Substitutions in a nanobody against a Coriobacteriia trypsin-like serine protease

The site on this trypsin-like serine protease from Coriobacteriia mixes aromatic rings with amides and acidic groups, mostly on loops and helices. A binder has to cover the nonpolar surfaces closely without leaving polar groups cut off from both water and a bonding partner.

Target sequence: MYEPSKHIATYHIAGFQHWDGALILDQLKPGTPLTLAIEPDNPYDPEAVALFFDSVKLGYIPASESSLPFLMSYFGHDVFELRVLQIDSQATPWKQVRVGLYIKDKR

Starting nanobody (VHH) sequence: QLQLVESGGGLVQAGGSLRLSCTASGSALGMGWFRQGPGKEREFVAVIIVENGTTYYVDSVKGRFTISRDNAKNTLYLQMNSLKSEDTAVYYCAAQTNFFFEFDYWGKGTRVTVSS

All structures and outcomes here are computed, and none has been confirmed by experiment. Residues are numbered sequentially along each chain, without an antibody numbering scheme. Each mutant is made from and compared with the working design, meaning the best so far, and a substitution is carried forward only if it improves on that design. CDR1, CDR2 and CDR3 are the nanobody's variable loops.

1. Problem: What does F99I, in CDR3, do to the starting design? Solution: Predicted affinity increases, and F99I is carried forward. Ile99 touches target His18, Trp19, Tyr44 and Tyr60, as phenylalanine does. The backbone hydrogen bond to target Gly15 is lost, as is the contact of binder Phe44 with target Trp94. A compact, branched side chain may fit better among these rings, though the contacts alone do not explain the gain.

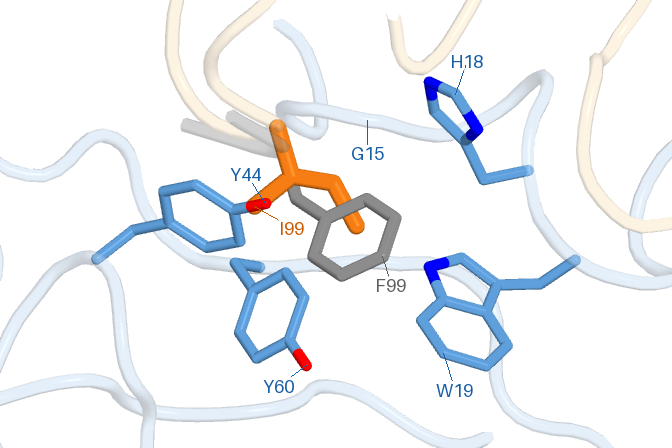
F99I with the old side chain in gray, the new one in orange, and target Gly15, His18, Trp19, Tyr44 and Tyr60 in blue. The close-ups each come from a single predicted structure, whose polar contacts are dashed; the text counts only contacts that most of the models share.

2. Problem: How does I49L, in CDR2, fare? Solution: Predicted affinity decreases sharply. Ile49 rests against target Gln17 and His18, whereas the mutant cannot be placed reliably on the target, leaving its contacts unknown. Because leucine and isoleucine are isomers, the position of the branch may matter here.

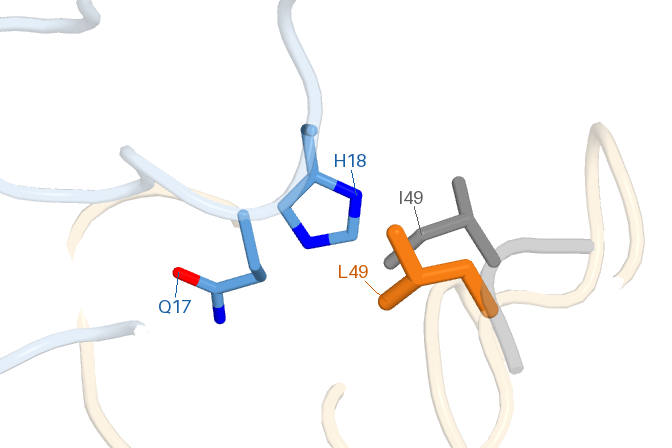
I49L beside target Gln17 and His18.

3. Problem: What follows from L29S, in CDR1? Solution: There is a large decrease in predicted affinity. Leu29 lies against target Tyr44, and a small, polar serine probably cannot cover that ring as well. This explanation is tentative, since the mutant's modelled binding mode is uncertain.

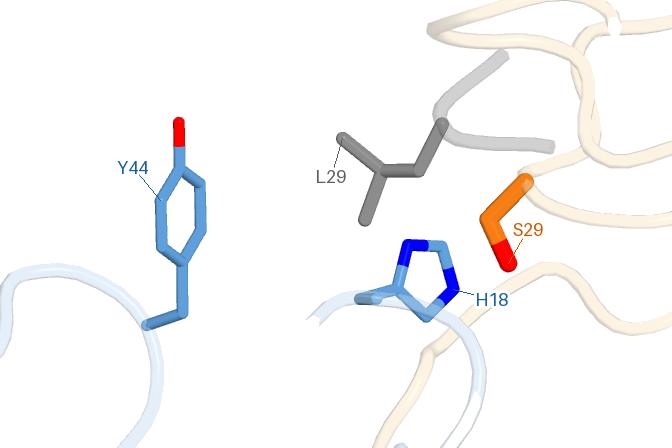
L29S near target His18 and Tyr44.

4. Problem: F100Y adds a hydroxyl to a CDR3 ring. What is the effect? Solution: Predicted affinity decreases. Tyr100 hydrogen-bonds to target Asp45 and, backbone to backbone, to Gly15, but trades contacts with target Asn42, Tyr44 and Ala48 for Ala14 and Pro62. Among other shifts, binder Gln96 loses its hydrogen bond to target Gln17. Accommodating the hydroxyl seems to cost more than the new bonds return.

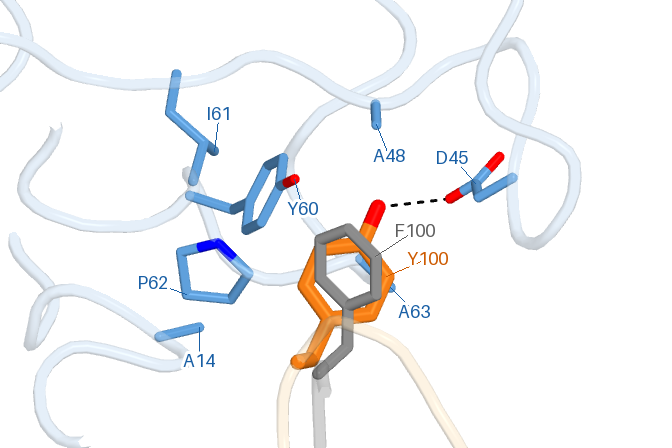
F100Y among target Ala14, Asp45, Ala48, Tyr60, Pro62 and Ala63.

5. Problem: What happens with F100M at the same position? Solution: The mutant's predicted affinity decreases. Met100 keeps target Asp45, Tyr60 and Ala63 within reach but gives up Asn42, Tyr44 and Ala48. A thin, flexible chain probably covers this patch less fully than a flat ring.

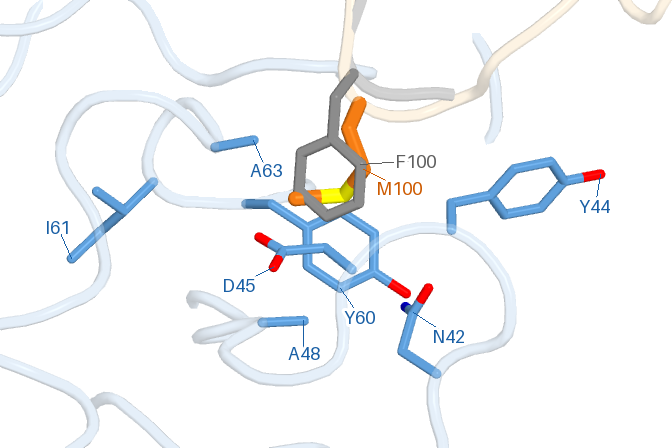
F100M with target Asn42, Tyr44, Asp45, Ala48, Tyr60 and Ala63.

6. Problem: How does N52R, in CDR2, compare with the working design? Solution: It increases predicted affinity and joins F99I. Asn52 has no consistent partner on the target, while Arg52 forms a salt bridge with target Asp20 and a hydrogen bond to the backbone of target His18. Arginine's length and positive charge likely let it engage groups that asparagine cannot reach.

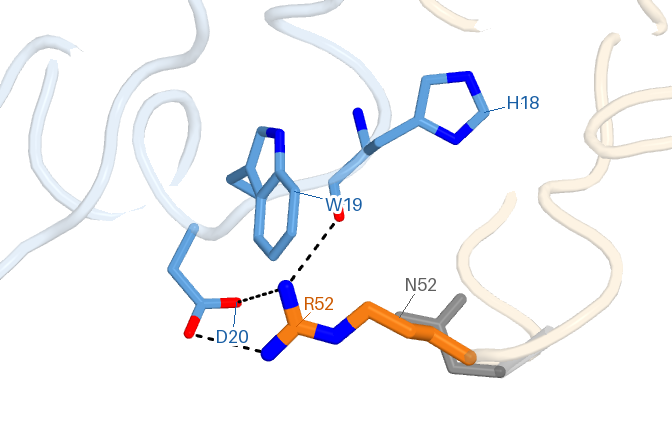
N52R beside target His18, Trp19 and Asp20.

7. Problem: What does N98F, in CDR3, do to F99I+N52R? Solution: Predicted affinity decreases greatly. Both side chains touch target Tyr44, so the ring adds no new partner, and binder Phe44 exchanges target Pro93 for Trp94. These changes hardly explain so large a loss, but the position may suit a small, polar residue.

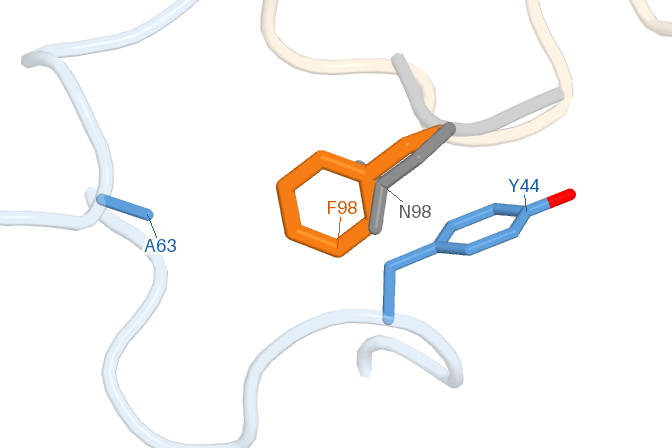
N98F near target Tyr44 and Ala63.

8. Problem: What is the result of F100L, in CDR3? Solution: A decrease in predicted affinity follows. Leu100 still meets target Asp45, Tyr60 and Ala63 but no longer Tyr44. Binder Phe101 gains a contact with target Ala63, which apparently does not make up for leucine's shorter reach.

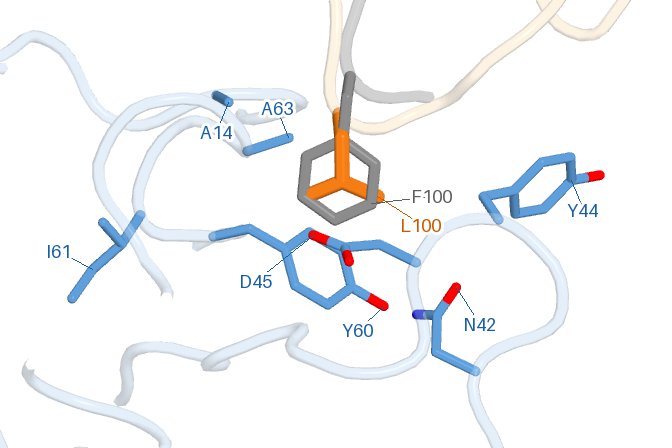
F100L among target Tyr44, Asp45, Tyr60 and Ala63.

9. Problem: I49V shortens a CDR2 side chain by one carbon. What follows? Solution: Predicted affinity decreases. Val49 touches target Gln17 and His18 just as Ile49 does, so no lost partner accounts for the result. Valine keeps isoleucine's branch point, which may be why it costs less than leucine, but it probably fills the space less well.

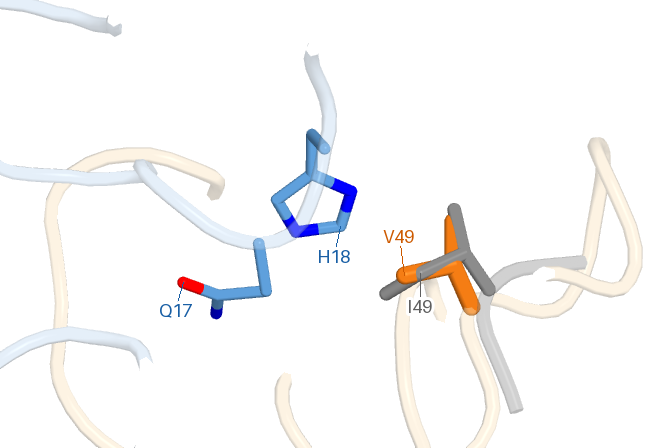
I49V beside target Gln17 and His18.

10. Problem: How does F100Y fare now that binder Arg52 is present? Solution: Predicted affinity decreases steeply. Tyr100 again hydrogen-bonds to target Asp45 and picks up Pro62 at the expense of Tyr44. At target Trp94, binder Phe44 gains contact and Val47 loses it. In both backgrounds, the hydroxyl appears to draw the ring out of a better position.

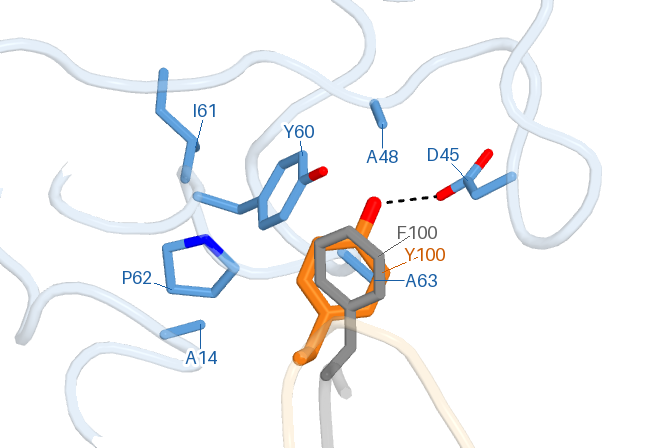
F100Y with target Asp45, Tyr60, Pro62 and Ala63.

11. Problem: What effect does N98I have in CDR3? Solution: It decreases predicted affinity. Ile98, like asparagine, lies against target Tyr44, while binder Phe44 takes over Val47's contact with target Trp94. Since isoleucine and phenylalanine both lose ground here, asparagine's polarity or compact shape is probably worth more than extra nonpolar surface.

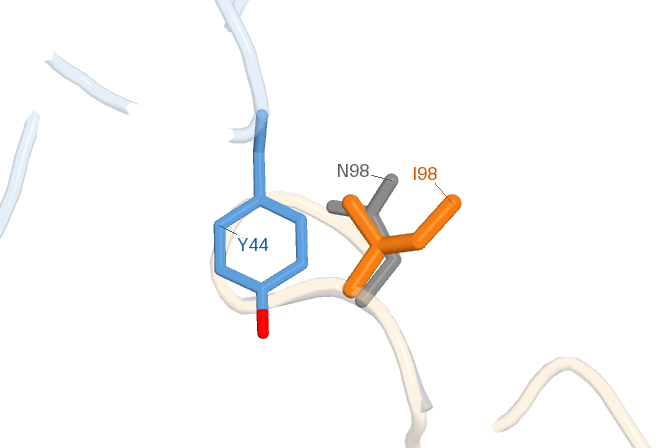
N98I next to target Tyr44.

12. Problem: What happens with F101I, also in CDR3? Solution: Predicted affinity increases, making F99I+N52R+F101I the working design. Neither side chain at position 101 touches the target consistently, but binder Phe44 regains target Trp94. That contact also returns in several weaker mutants, so it is not a sufficient explanation. An indirect effect on loop shape is possible.

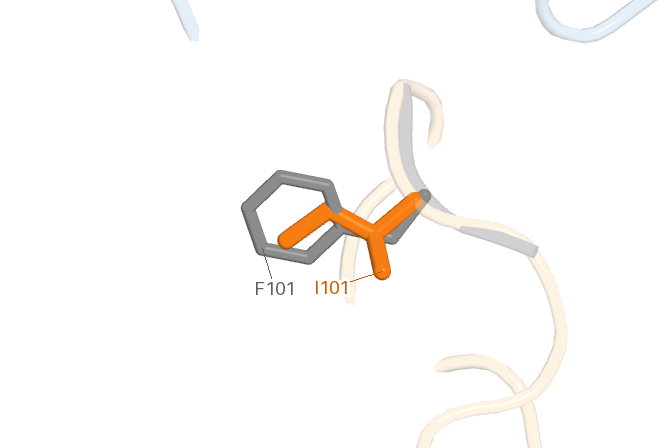
F101I, with no target residue close enough to be drawn.

13. Problem: How does the design respond to I99L, in CDR3? Solution: Its predicted affinity decreases. Leu99 retains target His18, Tyr44 and Tyr60 but loses Trp19, and binder Phe44 parts from target Trp94. Isoleucine's branch next to the backbone seems to match this aromatic cluster better.

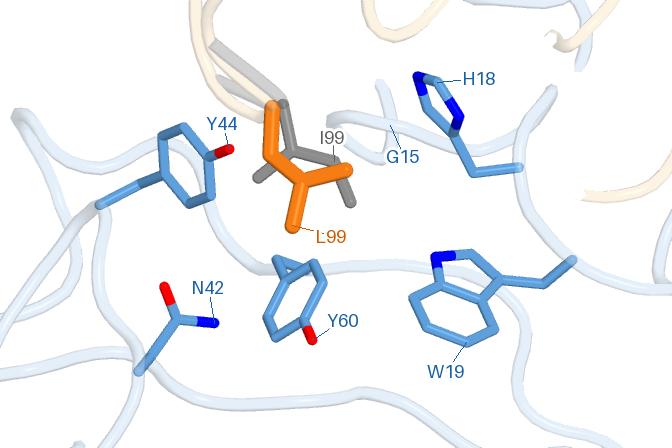
I99L among target His18, Trp19, Tyr44 and Tyr60.

14. Problem: What does Y56Q, at the edge of CDR2, do? Solution: This substitution decreases predicted affinity. Gln56 preserves the hydrogen bond to the backbone of target Gln17 and the contact with Pro93, but lacks tyrosine's close packing against Gln17. Binder Val47 also loses target Trp94. The ring therefore seems to contribute beyond the hydrogen bond.

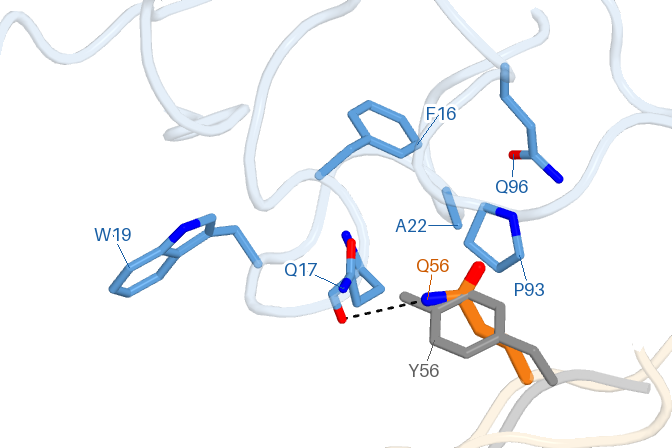
Y56Q near target Phe16, Gln17, Trp19 and Pro93.

15. Problem: How does F100L fare with binder Ile101 beside it? Solution: The decrease in predicted affinity is large. Leu100 again loses target Tyr44, although it gains Ala48 and a backbone hydrogen bond with Ala63. Binder Ile99 also forms a backbone bond with target Gly15. These additions apparently cannot replace the fit of the phenyl ring.

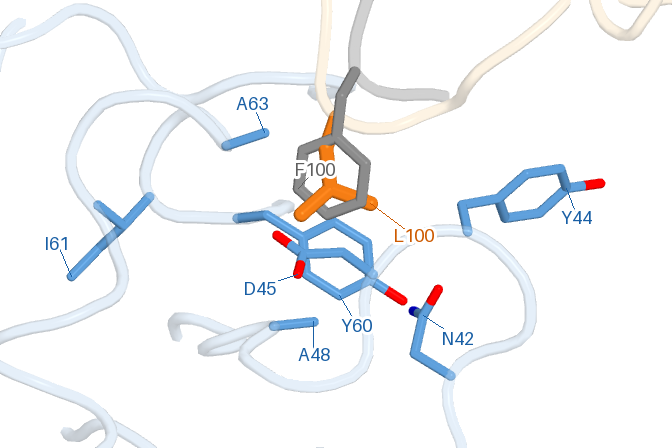
F100L with target Tyr44, Asp45, Ala48, Tyr60 and Ala63.

16. Problem: What follows from F100V in the same background? Solution: Predicted affinity decreases sharply. Val100 touches target Asp45, Tyr60 and Ala63 but seems too short to reach Tyr44, a contact missing from every replacement tried for Phe100. A new hydrogen bond from binder Asn98 to the backbone of target Tyr44 does not rescue the mutant.

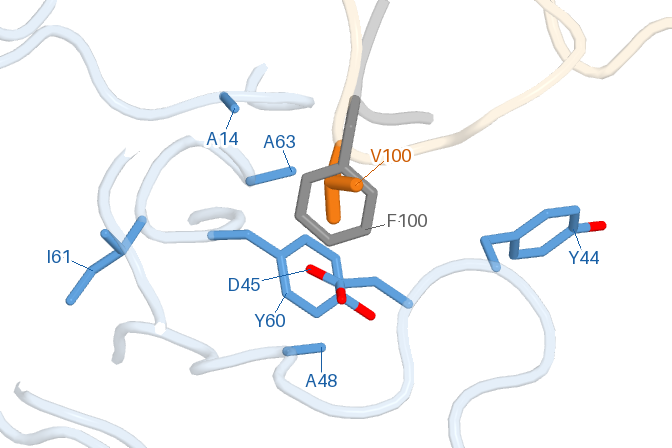
F100V among target Tyr44, Asp45, Tyr60 and Ala63.

17. Problem: What is the effect of G30S, in CDR1? Solution: Predicted affinity is essentially unchanged, and the working design keeps Gly30. Glycine and serine both only graze target His18, and the lost contact between binder Val47 and target Trp94 brings no clear penalty. There seems to be room for a small side chain, but little for it to do.

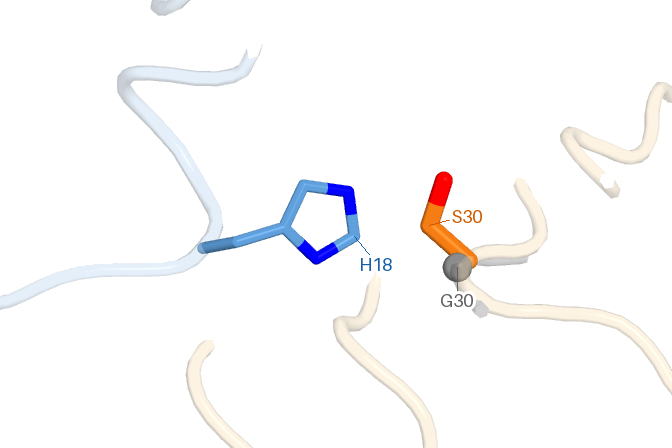
G30S near target His18.

18. Problem: What does F103L do toward the end of CDR3? Solution: Predicted affinity decreases. Leu103 still touches target Trp94, but binder Phe44 no longer does, and a new hydrogen bond from binder Asp59 to target Gln90 does not offset the change. A phenyl ring probably covers the broad tryptophan side chain better than leucine can.

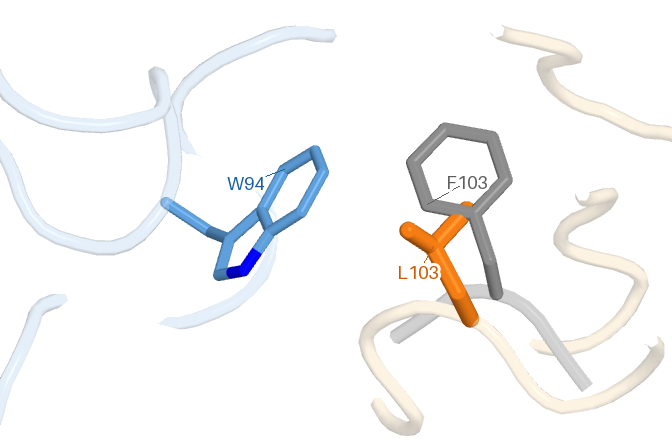
F103L beside target Trp94.

The best design overall is F99I+N52R+F101I. Its predicted affinity is far higher than that of the start, and its interface is modelled with moderate confidence.

Final sequence: QLQLVESGGGLVQAGGSLRLSCTASGSALGMGWFRQGPGKEREFVAVIIVERGTTYYVDSVKGRFTISRDNAKNTLYLQMNSLKSEDTAVYYCAAQTNIFIEFDYWGKGTRVTVSS

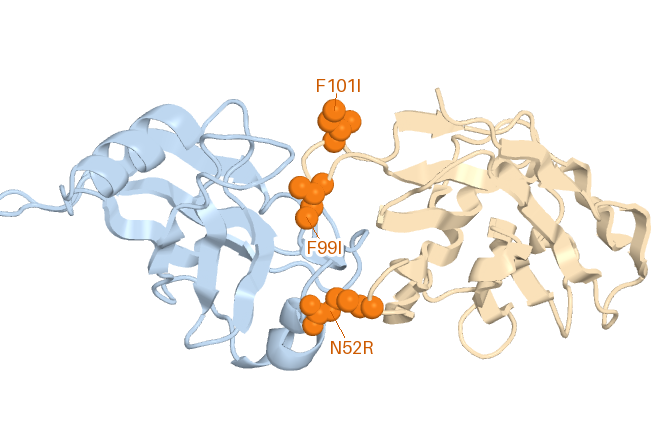
The whole final complex, with the target in pale blue, the binder in pale orange, and the side chains changed by F99I+N52R+F101I as orange spheres.

For this target, the predictions favor closely fitted nonpolar side chains around its aromatic rings. Binder Ile99 sits among target His18, Trp19, Tyr44 and Tyr60, and binder Phe100 spans target Tyr44, Asp45, Tyr60 and Ala63. Binder Leu29 and the small, polar Asn98 also meet target Tyr44. Around target Trp94 lie binder Phe34, Phe44, Val47, Glu102 and Phe103. Of this group only position 103 is varied, and there the ring is preferred to leucine.

Along target Gln17 and His18, the predictions favor isoleucine at binder position 49 and tyrosine at 56, with binder Gln96, which is never varied, supplying hydrogen bonds. They also favor a long, positive arginine at 52, opposite target Asp20, and isoleucine over phenylalanine at 101, which makes no steady contact.

The changes that the predictions disfavor in the binder are tyrosine or a nonaromatic side chain at 100, bulky nonpolar residues at 98, serine at 29, glutamine at 56, leucine at 49 or 99, and valine at 49. In these models, an extra hydrogen bond does not repay the loss of a well-fitted ring.